Engineer: The target is a DUF3304 domain-containing protein from Rhodocyclales.
Target sequence: MTTFNTRTTCGRMFMALILSVGISACGAGEPQSVGLTEIAYNYSQESFAWVKVNGKTVGTALEAVVPGAVGGGGSMCCFMLPVGTKQVEVYFEPAEGDGYTLTATIEKWWPDLAHYGVVHILPGRKVVMQVTPSAPLPRKDLLEAQQRALGLPVGTLFQMWSAGPRERIDGKE
Starting binder, a 67-residue minibinder: SSEEFDKKTLEEAMEIIISGGLSPEFLKKVFEKVEKKSDDPEEIKKKKVEILSDKYNFNQKMKKLLN

This is the structural model for those sequences.
């Protein structure tokens, strides 16, 4: 009577599983990381199907806006960011055309205040990341600074804007 | 007739922030991009659901933050 040869199949899966577990144990010596909920704001006249940081989607379906406006999208858990990171690569997949990568600077941030990772997509293909304790409103100062840098008319159409970059007063918030 | 007001544009921008700004025409283009990036019907379905869920969750989060 012939029986199924499940031993060979299980053996191969078992070896692959063992190797995967062994690789996962390589966390020793890893620098501390924070887990962030991602938000993306689009201040630009380009539309994006999705936007990724370190292979992780941080925003989807980000439609172009009129000059001076802002749109939103993306609220995904969880993007892992190593403590001390000062810049990241951001991948943009436009709704039409080929994808591309930009380097985002990360505004000064503190691990004990790190709960949200906010990607600001500005006109002229500039991207800035912000790390915050709570979900912020869009950044008027970033938009206006970029408008000035590009020689565009300076102005915004909203009344509800963040106060600016995160500041920390020594000791407490 | 006031030149300092464009209330319609401002309201549209506010709705985009609050709602996630998803026009049907743009969503169609995004779904076409998903279909171009994959040959697997199940992967396409999962990605479309991911996008819709992402926009829904963002809209719900923004409503709570702005209230």
């Amino acid at each position: 009577m012939t029986t199924f040869n499940t031993r060979t199949t299980c053996g191969r899966m078992f070896m692959a599983l063992i190797l995967s577990v062994g690789i996962s144990a390589c966390g020793a010596g890893e620098p501390q990381s924070v887990g962030l909920t991602e938000i993306a704001y689009n201040y630009s006249q380009e539309s994006f199907a999705w936007v990724k940081v370190n292979g992780k989607t941080v925003g989807t379906a980000l439609e172009a806006v009129v000059p001076g406006a802002v749109g939103g999208g993306g609220s995904m858990c969880c993007f892992m960011l190593p403590v001390g990171t000062k810049q990241v690569e951001v991948y943009f997949e436009p709704a039409e055309g080929d994808g591309y990568t930009l380097t985002a600077t990360i505004e000064k941030w503190w691990p004990d205040l790190a709960h949200y990772g906010v990607v600001h997509i500005l006109p002229g293909r500039k991207v800035v990341m912000q790390v915050t304790p709570s979900a912020p409103l869009p950044r008027k100062d970033l938009l206006e600074a970029q408008q000035r840098a590009l020689g565009l008319p300076v102005g915004t159409l909203f009344q509800m804007w963040s106060a600016g970059p995160r500041e920390r007063i020594d000791g407490k918030e | 007739s006031s030149e300092e007001f464009d209330k319609k544009t401002l309201e549209e921008a506010m709705e985009i922030i609050i709602s996630g700004g998803l026009s049907p025409e743009f969503l169609k283009k995004v779904f076409e991009k998903v279909e171009k990036k994959s040959d697997d019907p199940e992967e396409i379905k999962k990605k479309k659901v991911e996008i819709l869920s992402d926009k829904y969750n963002f809209n719900q989060k923004m409503k709570k933050l702005l209230n």
Every structure and every effect on binding we discuss comes from a prediction model, not from a laboratory test. Round 1 is Ser23Lys + Lys55Tyr, one edit in a loop and one on helix 4. What is the net effect on binding?

Analyst: A predicted net loss, so the starting design remains the current lead. The binder's Ser23 hydrogen-bonds to target Glu63, and Lys23 replaces that with a salt bridge to the same residue. Lys55 hydrogen-bonds to the backbone of target Thr60, Ala61 and Gly72, whereas Tyr55 finds no lasting contact. Losing those bonds probably outweighs the new salt bridge.

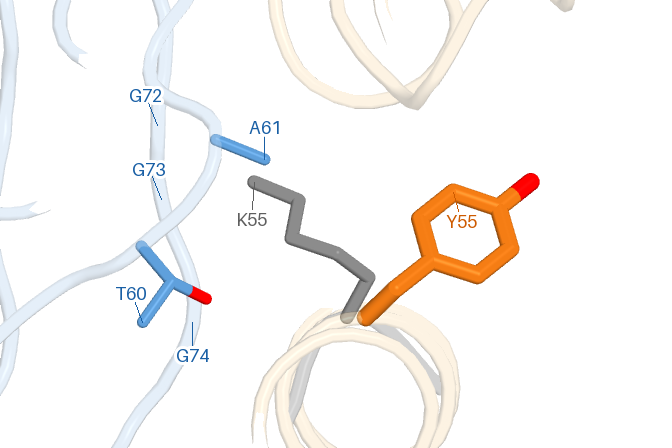
Close-up of Lys55Tyr, with the old side chain in gray, the new one in orange and target residues Thr60, Ala61, Gly72, Gly73 and Gly74 in blue. Only one of the repeated predictions is pictured each time, with dashes for its possible hydrogen bonds; a bond that most other predictions lack is treated as absent in the text.

Engineer: Round 2 is Val34Tyr + Phe58His, on helices 3 and 4. A colleague thinks this variant binds more poorly than the current lead. Is that true?

Analyst: Your colleague is right, and the predicted loss is large; the lead stands. Tyr34 still packs against target Trp50, as Val34 does. Phe58 covers target Ile39, Gly73, Gly74 and Ser75, but His58 keeps only the two glycines, and the whole binder shifts. A smaller, more polar ring is likely a poorer cover for this surface, though the two edits can't be separated.

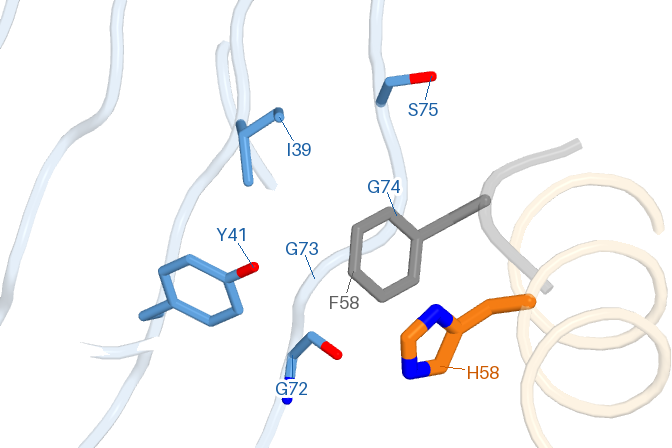
Close-up of Phe58His near target residues Ile39, Tyr41, Gly72, Gly73, Gly74 and Ser75.

Engineer: Round 3 is Phe26Glu + Lys61Tyr, again on helices 3 and 4. Could it cost the binder some of its grip?

Analyst: Yes, the grip is expected to loosen, and the edits are dropped. Phe26 nestles among target Ser47, Ala61, Leu62, Glu63 and Ala95. Glu26 hydrogen-bonds to Ser47 but otherwise touches only Glu63, and two negative charges side by side probably repel. Tyr61 does gain target Ile39, Ala135 and a hydrogen bond to the backbone of Pro136, where Lys61 had only Ser75. That isn't enough to rescue the pair.

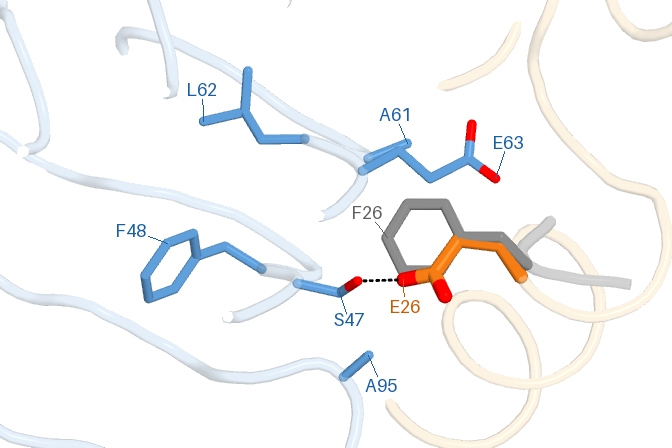
Close-up of Phe26Glu near target residues Ser47, Phe48, Ala61, Leu62, Glu63 and Ala95.

Engineer: Round 4 is Gly20Ala + Phe26Met, at the end of helix 2 and on helix 3. Does it damage the interface?

Analyst: Binding likely suffers, by prediction, and the current lead is unchanged. Met26 keeps most of Phe26's neighbors but loses target Leu62. Ala20, like Gly20, makes only glancing contact. Elsewhere, the binder's Asp54 loses its packing on target Thr60, and Phe58 loses Ser75. Methionine lacks the flat aromatic face of phenylalanine, which may matter here, but the contact changes are small and explain the result only in part.

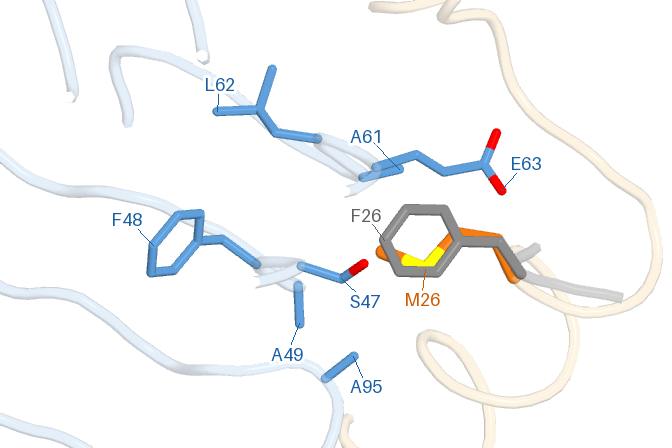
Close-up of Phe26Met near target residues Ser47, Phe48, Ala49, Ala61, Leu62, Glu63 and Ala95.

Engineer: Round 5 is Val34Trp + Asp54Lys, on helices 3 and 4. Tighter, looser or the same?

Analyst: Looser, the model predicts, so neither edit is kept. Trp34 still packs on target Trp50 and adds a hydrogen bond to the backbone of Ala49. Asp54, however, hydrogen-bonds to Thr60 and to the backbone of Ser75 while packing on Thr60, Gly74 and Met76, and Lys54 holds none of this. The binder shifts, and its Ile51 and Lys55 lose contacts with Thr60 too. The gain at 34 seemingly can't offset the losses around 54.

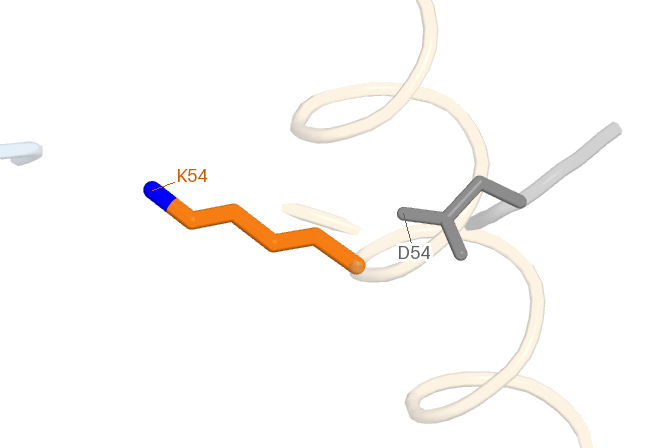
Close-up of Asp54Lys, with the old binder laid onto the new pose and no target residue close enough to be drawn.

Engineer: Round 6 is Gly20Gln + Asp54Thr, on helices 2 and 4. What is the net effect on binding?

Analyst: A predicted net gain. This variant becomes the current lead, carrying Gln20 and Thr54. Gln20 has no lasting contact. Thr54 gives up Asp54's hydrogen bonds yet still packs on target Thr60, Gly74 and Met76. The binder shifts, so that its Leu22 packs on Ala61 and its Ile51 reaches Trp50 and forms a backbone hydrogen bond to Thr60. Some contacts of Val30, Lys37 and Lys55 are lost. An uncharged side chain may suit position 54 better, but the edits came together and the credit is unresolved.

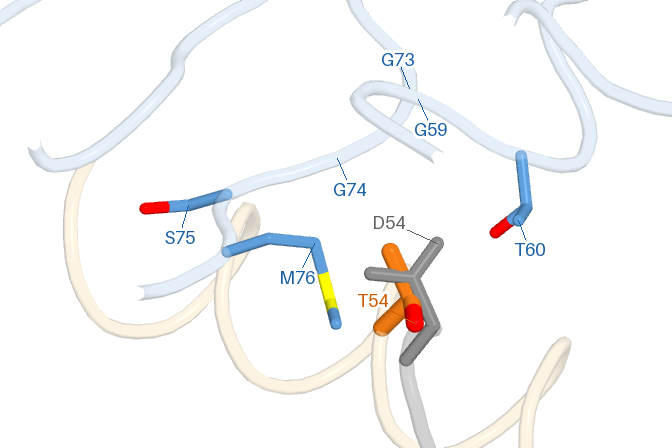
Close-up of Asp54Thr near target residues Gly59, Thr60, Gly73, Gly74, Ser75 and Met76.

Engineer: Round 7 is Ser23Tyr + Leu65Val, in the loop and near the end of helix 4. My colleague expects poorer binding than the current lead. Is that so?

Analyst: It is, with a large predicted drop, and the round 6 design stays in front. Leu65 packs on target Ala135 and Leu137; Val65 keeps neither. Tyr23 gains nothing in place of Ser23's faint touch on Glu63. The binder's Leu22, Phe26 and Ile51 each lose a contact as well, while Val30 gains Ala61. Valine is shorter than leucine, which probably leaves it out of reach.

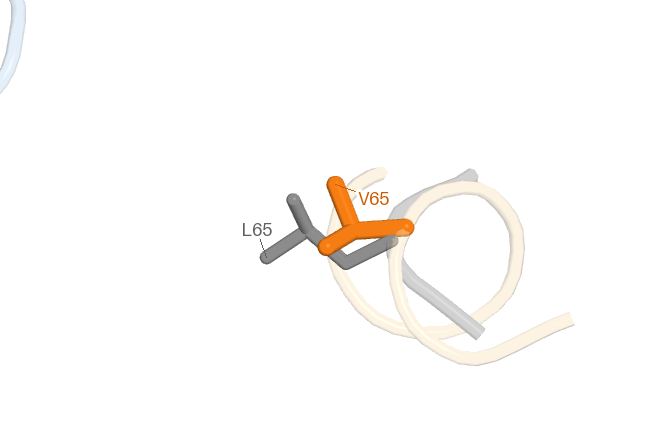
Close-up of Leu65Val, with the old binder laid onto the new pose and no target residue close enough to be drawn.

Engineer: Round 8 is Gln20Tyr + Leu66Asn, on helices 2 and 4. Could it cost the binder some of its grip?

Analyst: Yes, a looser grip is predicted, and the current lead holds. The contacts don't explain why. Neither position has a lasting contact with the target before or after. Around them the changes are mixed: the binder's Ser23 gains a backbone hydrogen bond to Glu63 and Val30 gains Ala61, while Leu22 loses Ala61 and Lys61 loses Ile39.

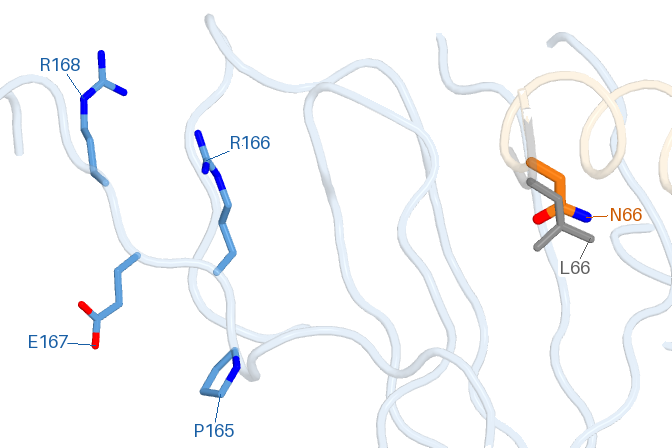
Close-up of Leu66Asn near target residues Pro165, Arg166, Glu167 and Arg168.

Engineer: Round 9 is Lys55Ala + Asn57Leu, both on helix 4. Does it damage the interface?

Analyst: Badly, according to the prediction, so both edits are set aside. Lys55 hydrogen-bonds to the backbone of target Ala61 and Gly72 and packs on Gly73; Ala55 only grazes Thr60. Leu57 loses Asn57's light touch on Ser75. Ser23 gains hydrogen bonds to Glu63, and Phe26 gains Phe48, without making up the difference. Alanine's side chain can't hydrogen-bond, which likely hurts, as with Tyr55's lost bonds in round 1.

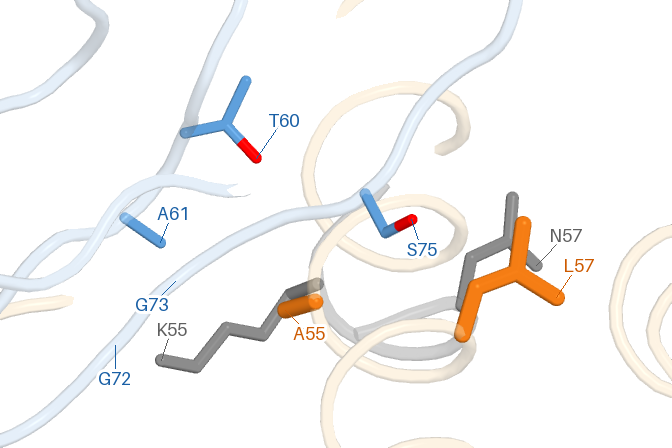
Close-up of Lys55Ala and Asn57Leu near target residues Thr60, Ala61, Gly72, Gly73 and Ser75.

Engineer: Round 10 is Leu22Ile + Val34His, in the loop and on helix 3. Tighter, looser or the same?

Analyst: Looser, by prediction, and the lead is unaltered. Leu22 packs on target Ala61 and Glu63, but Ile22 only skims them. His34 still packs on Trp50. Nearby, the binder's Lys37 loses its salt bridge with Glu93, and Ile51 loses Trp50. Small gains by Ser23, Phe26 and Val30 don't compensate. The lost charge pairing is a plausible cause, though not an isolated one.

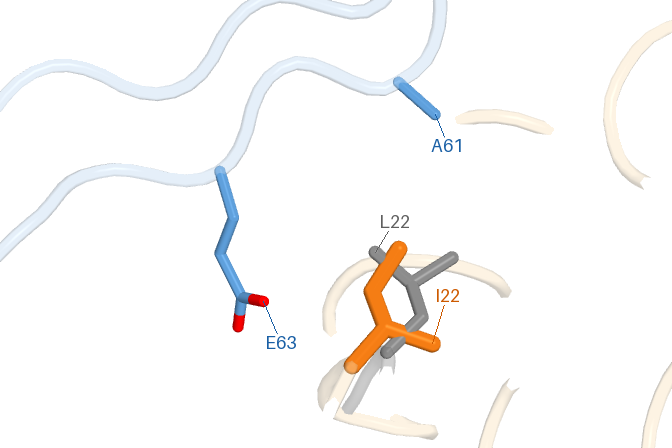
Close-up of Leu22Ile near target residues Ala61 and Glu63.

Engineer: Round 11 is Gly21Met + Ile51Leu, in the loop and on helix 4. What is the net effect on binding?

Analyst: A large net loss is predicted, and the current lead survives. The model can't settle on a binding arrangement it trusts, so there are no new contacts to compare. In the lead, Gly21 merely brushes target Glu63, while Ile51 packs on Trp50 and Thr60 and makes a backbone hydrogen bond to Thr60. Leucine is similar in size and greasiness but differently branched, so shape may matter at 51; Met21 could equally be to blame.

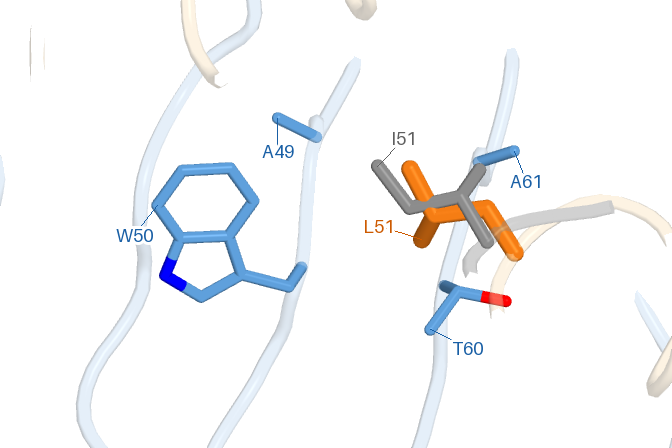
Close-up of Ile51Leu near target residues Ala49, Trp50, Thr60 and Ala61.

Engineer: Round 12 is Lys33Leu + Leu65Val, on helices 3 and 4. Is my colleague right that it binds more poorly than the current lead?

Analyst: Yes, poorer binding is predicted, and the edits go no further. Lys33 has a salt bridge with target Glu93, hydrogen bonds to the backbone of Pro94 and Gly97, and packing on Ala49, Trp50 and Ala95. Leu33 keeps only Trp50 and Glu93 as packing partners. Val65 holds Leu137 this time but loses Ala135. An uncharged side chain can't pair with Glu93, which probably accounts for part of the loss.

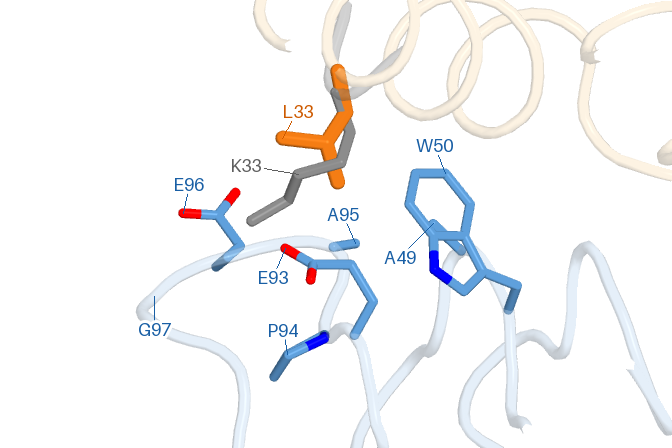
Close-up of Lys33Leu near target residues Ala49, Trp50, Glu93, Pro94, Ala95, Glu96 and Gly97.

Engineer: Round 13 is Thr54Met + Lys61Leu, both on helix 4. Could it cost the binder some of its grip?

Analyst: No, the grip is predicted to tighten, and this variant is the new current lead, with Met54 and Leu61 added to Gln20. Met54 keeps target Thr60, Gly74 and Met76, adds Thr57 and Val58, and gains a backbone-to-backbone hydrogen bond with Ser75. Leu61 holds Ile39 and trades Tyr116 for Ala135. The binder's Asn57 now hydrogen-bonds to the backbone of Ser75, and Leu66 reaches Met160. Longer, greasier side chains probably cover this surface better, but the two edits share the credit.

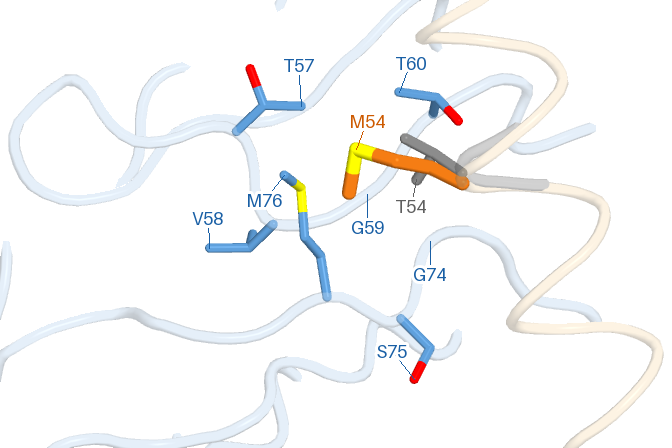
Close-up of Thr54Met near target residues Thr57, Val58, Gly59, Thr60, Gly74, Ser75 and Met76.

Engineer: Round 14 is Lys29Arg + Lys33Glu, both on helix 3. Does it damage the interface?

Analyst: Severely, the model expects, so the round 13 design remains the lead. No trustworthy arrangement emerges, which leaves only the old contacts to reason from. Lys29 pairs with target Glu96, and Lys33 with Glu93. Arg29 keeps its positive charge, but Glu33 would set negative against negative, the likelier source of trouble.

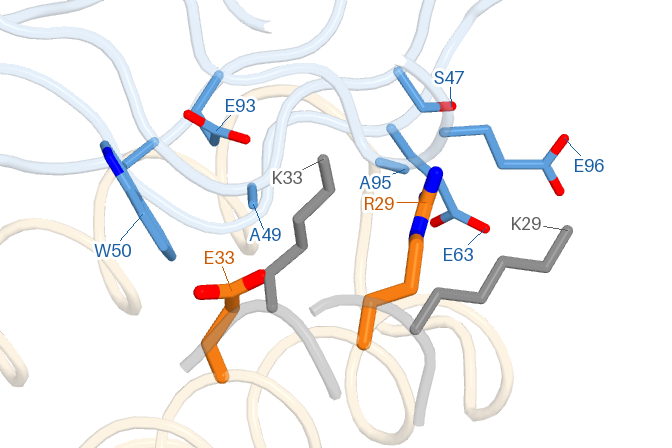
Close-up of Lys33Glu and Lys29Arg, with the variant laid onto the earlier design's pose, near target residues Ser47, Ala49, Trp50, Glu63, Glu93, Ala95 and Glu96.

Engineer: Round 15 is Leu22Pro + Phe26Tyr, in the loop and on helix 3. Tighter, looser or the same?

Analyst: Much looser, by prediction, and the lead stays put. Tyr26 loses target Leu62 but gains Phe48 and hydrogen bonds to the backbone of Phe48 and Ala49. Pro22 keeps Ala61 and loses Glu63. Further off, the binder's Lys33 loses Ala49 and its bond to Gly97, and Ile51 loses its backbone bond to Thr60, despite new contacts from helices 1 and 2. Proline's rigid backbone may disturb the loop, but that remains a guess.

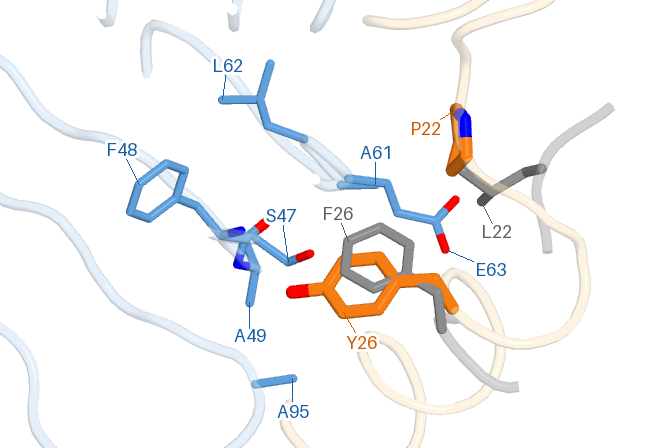
Close-up of Phe26Tyr and Leu22Pro near target residues Ser47, Phe48, Ala49, Ala61, Leu62, Glu63 and Ala95.

Engineer: Round 16 is Asn57Gly + Phe58Asp, neighbors on helix 4. What is the net effect on binding?

Analyst: A large predicted net loss; the current lead is untouched. Asn57 hydrogen-bonds to the backbone of target Ser75, and Phe58 packs on Ile39, Tyr41, Gly72, Gly73 and Gly74. Gly57 and Asp58 hold none of these. The binder shifts, and its Met54, Lys55 and Leu61 each lose a contact too. A small charged side chain is probably a poor stand-in for a broad greasy ring.

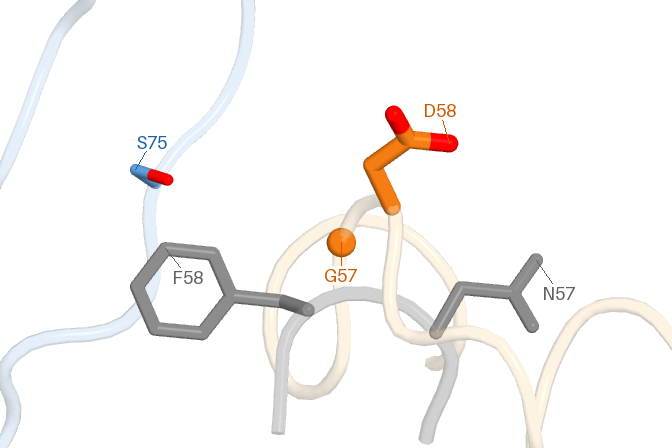
Close-up of Phe58Asp and Asn57Gly, with the old binder laid onto the new pose, near target residue Ser75.

Engineer: Round 17 is Val30Ile + Ile51Ala, on helices 3 and 4. Does my colleague have it right that this binds more poorly than the current lead?

Analyst: Yes, and by a wide predicted margin, so the lead is kept. Once more the model offers no arrangement it trusts. In the lead, Val30 packs on target Ala49, and Ile51 packs on Trp50 and Thr60. Alanine is much smaller and would probably leave a gap at 51, though Ile30 can't be cleared.

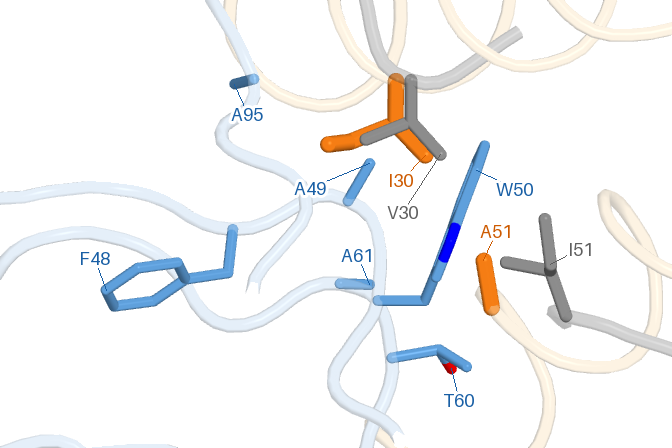
Close-up of Val30Ile and Ile51Ala near target residues Phe48, Ala49, Trp50, Thr60, Ala61 and Ala95.

Engineer: Which design finishes as the overall best?

Analyst: The one from round 13, predicted to bind far better than the start. It differs by Gly20Gln, Asp54Met and Lys61Leu.
Final design: SSEEFDKKTLEEAMEIIISQGLSPEFLKKVFEKVEKKSDDPEEIKKKKVEILSMKYNFNQLMKKLLN

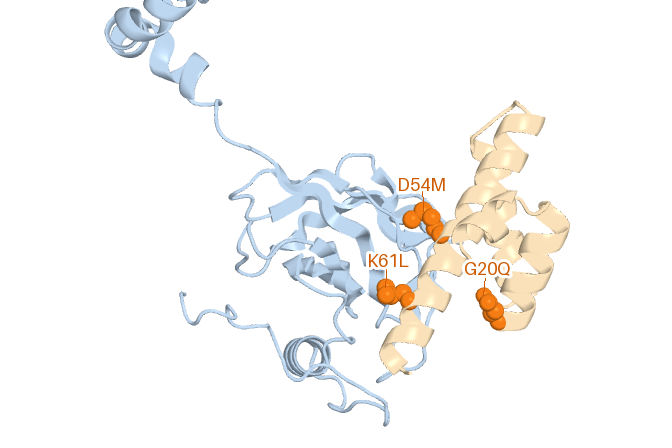
The whole final complex, with the target in pale blue, the binder in pale orange and the side chains that differ from the start as orange spheres.

Engineer: So what does this target want from a binder?

Analyst: The predictions favor a greasy helix 4 beside a positively charged helix 3. On helix 4, position 54 does best with an uncharged side chain that packs on target Thr60, Gly74 and Met76: threonine and then methionine sit in improved designs, while lysine sits in a worse one. Phe58 should stay a large greasy ring, since histidine and aspartate both come with large losses. Lys55 needs its hydrogen bonds to the target's backbone. Ile51 seems to tolerate neither leucine nor alanine, and Leu65 is best not shortened to valine. Leucine at 61 looks favorable, but it arrived with Met54.

On helix 3, Lys33 should keep its positive charge facing target Glu93, and Lys29 and Lys37 also form salt bridges with the target's acidic residues. Phe26 is best left alone: glutamate, methionine and tyrosine all appear in weaker variants. Position 34 stays in contact with Trp50 whichever side chain is tried, yet no replacement there comes with a gain. In the loop, Leu22 looks better than isoleucine or proline.

What to avoid, then, is negative charge near Glu63 or Glu93, and small or polar replacements where helix 4 packs. Because every round paired two edits, the blame at any single position stays provisional.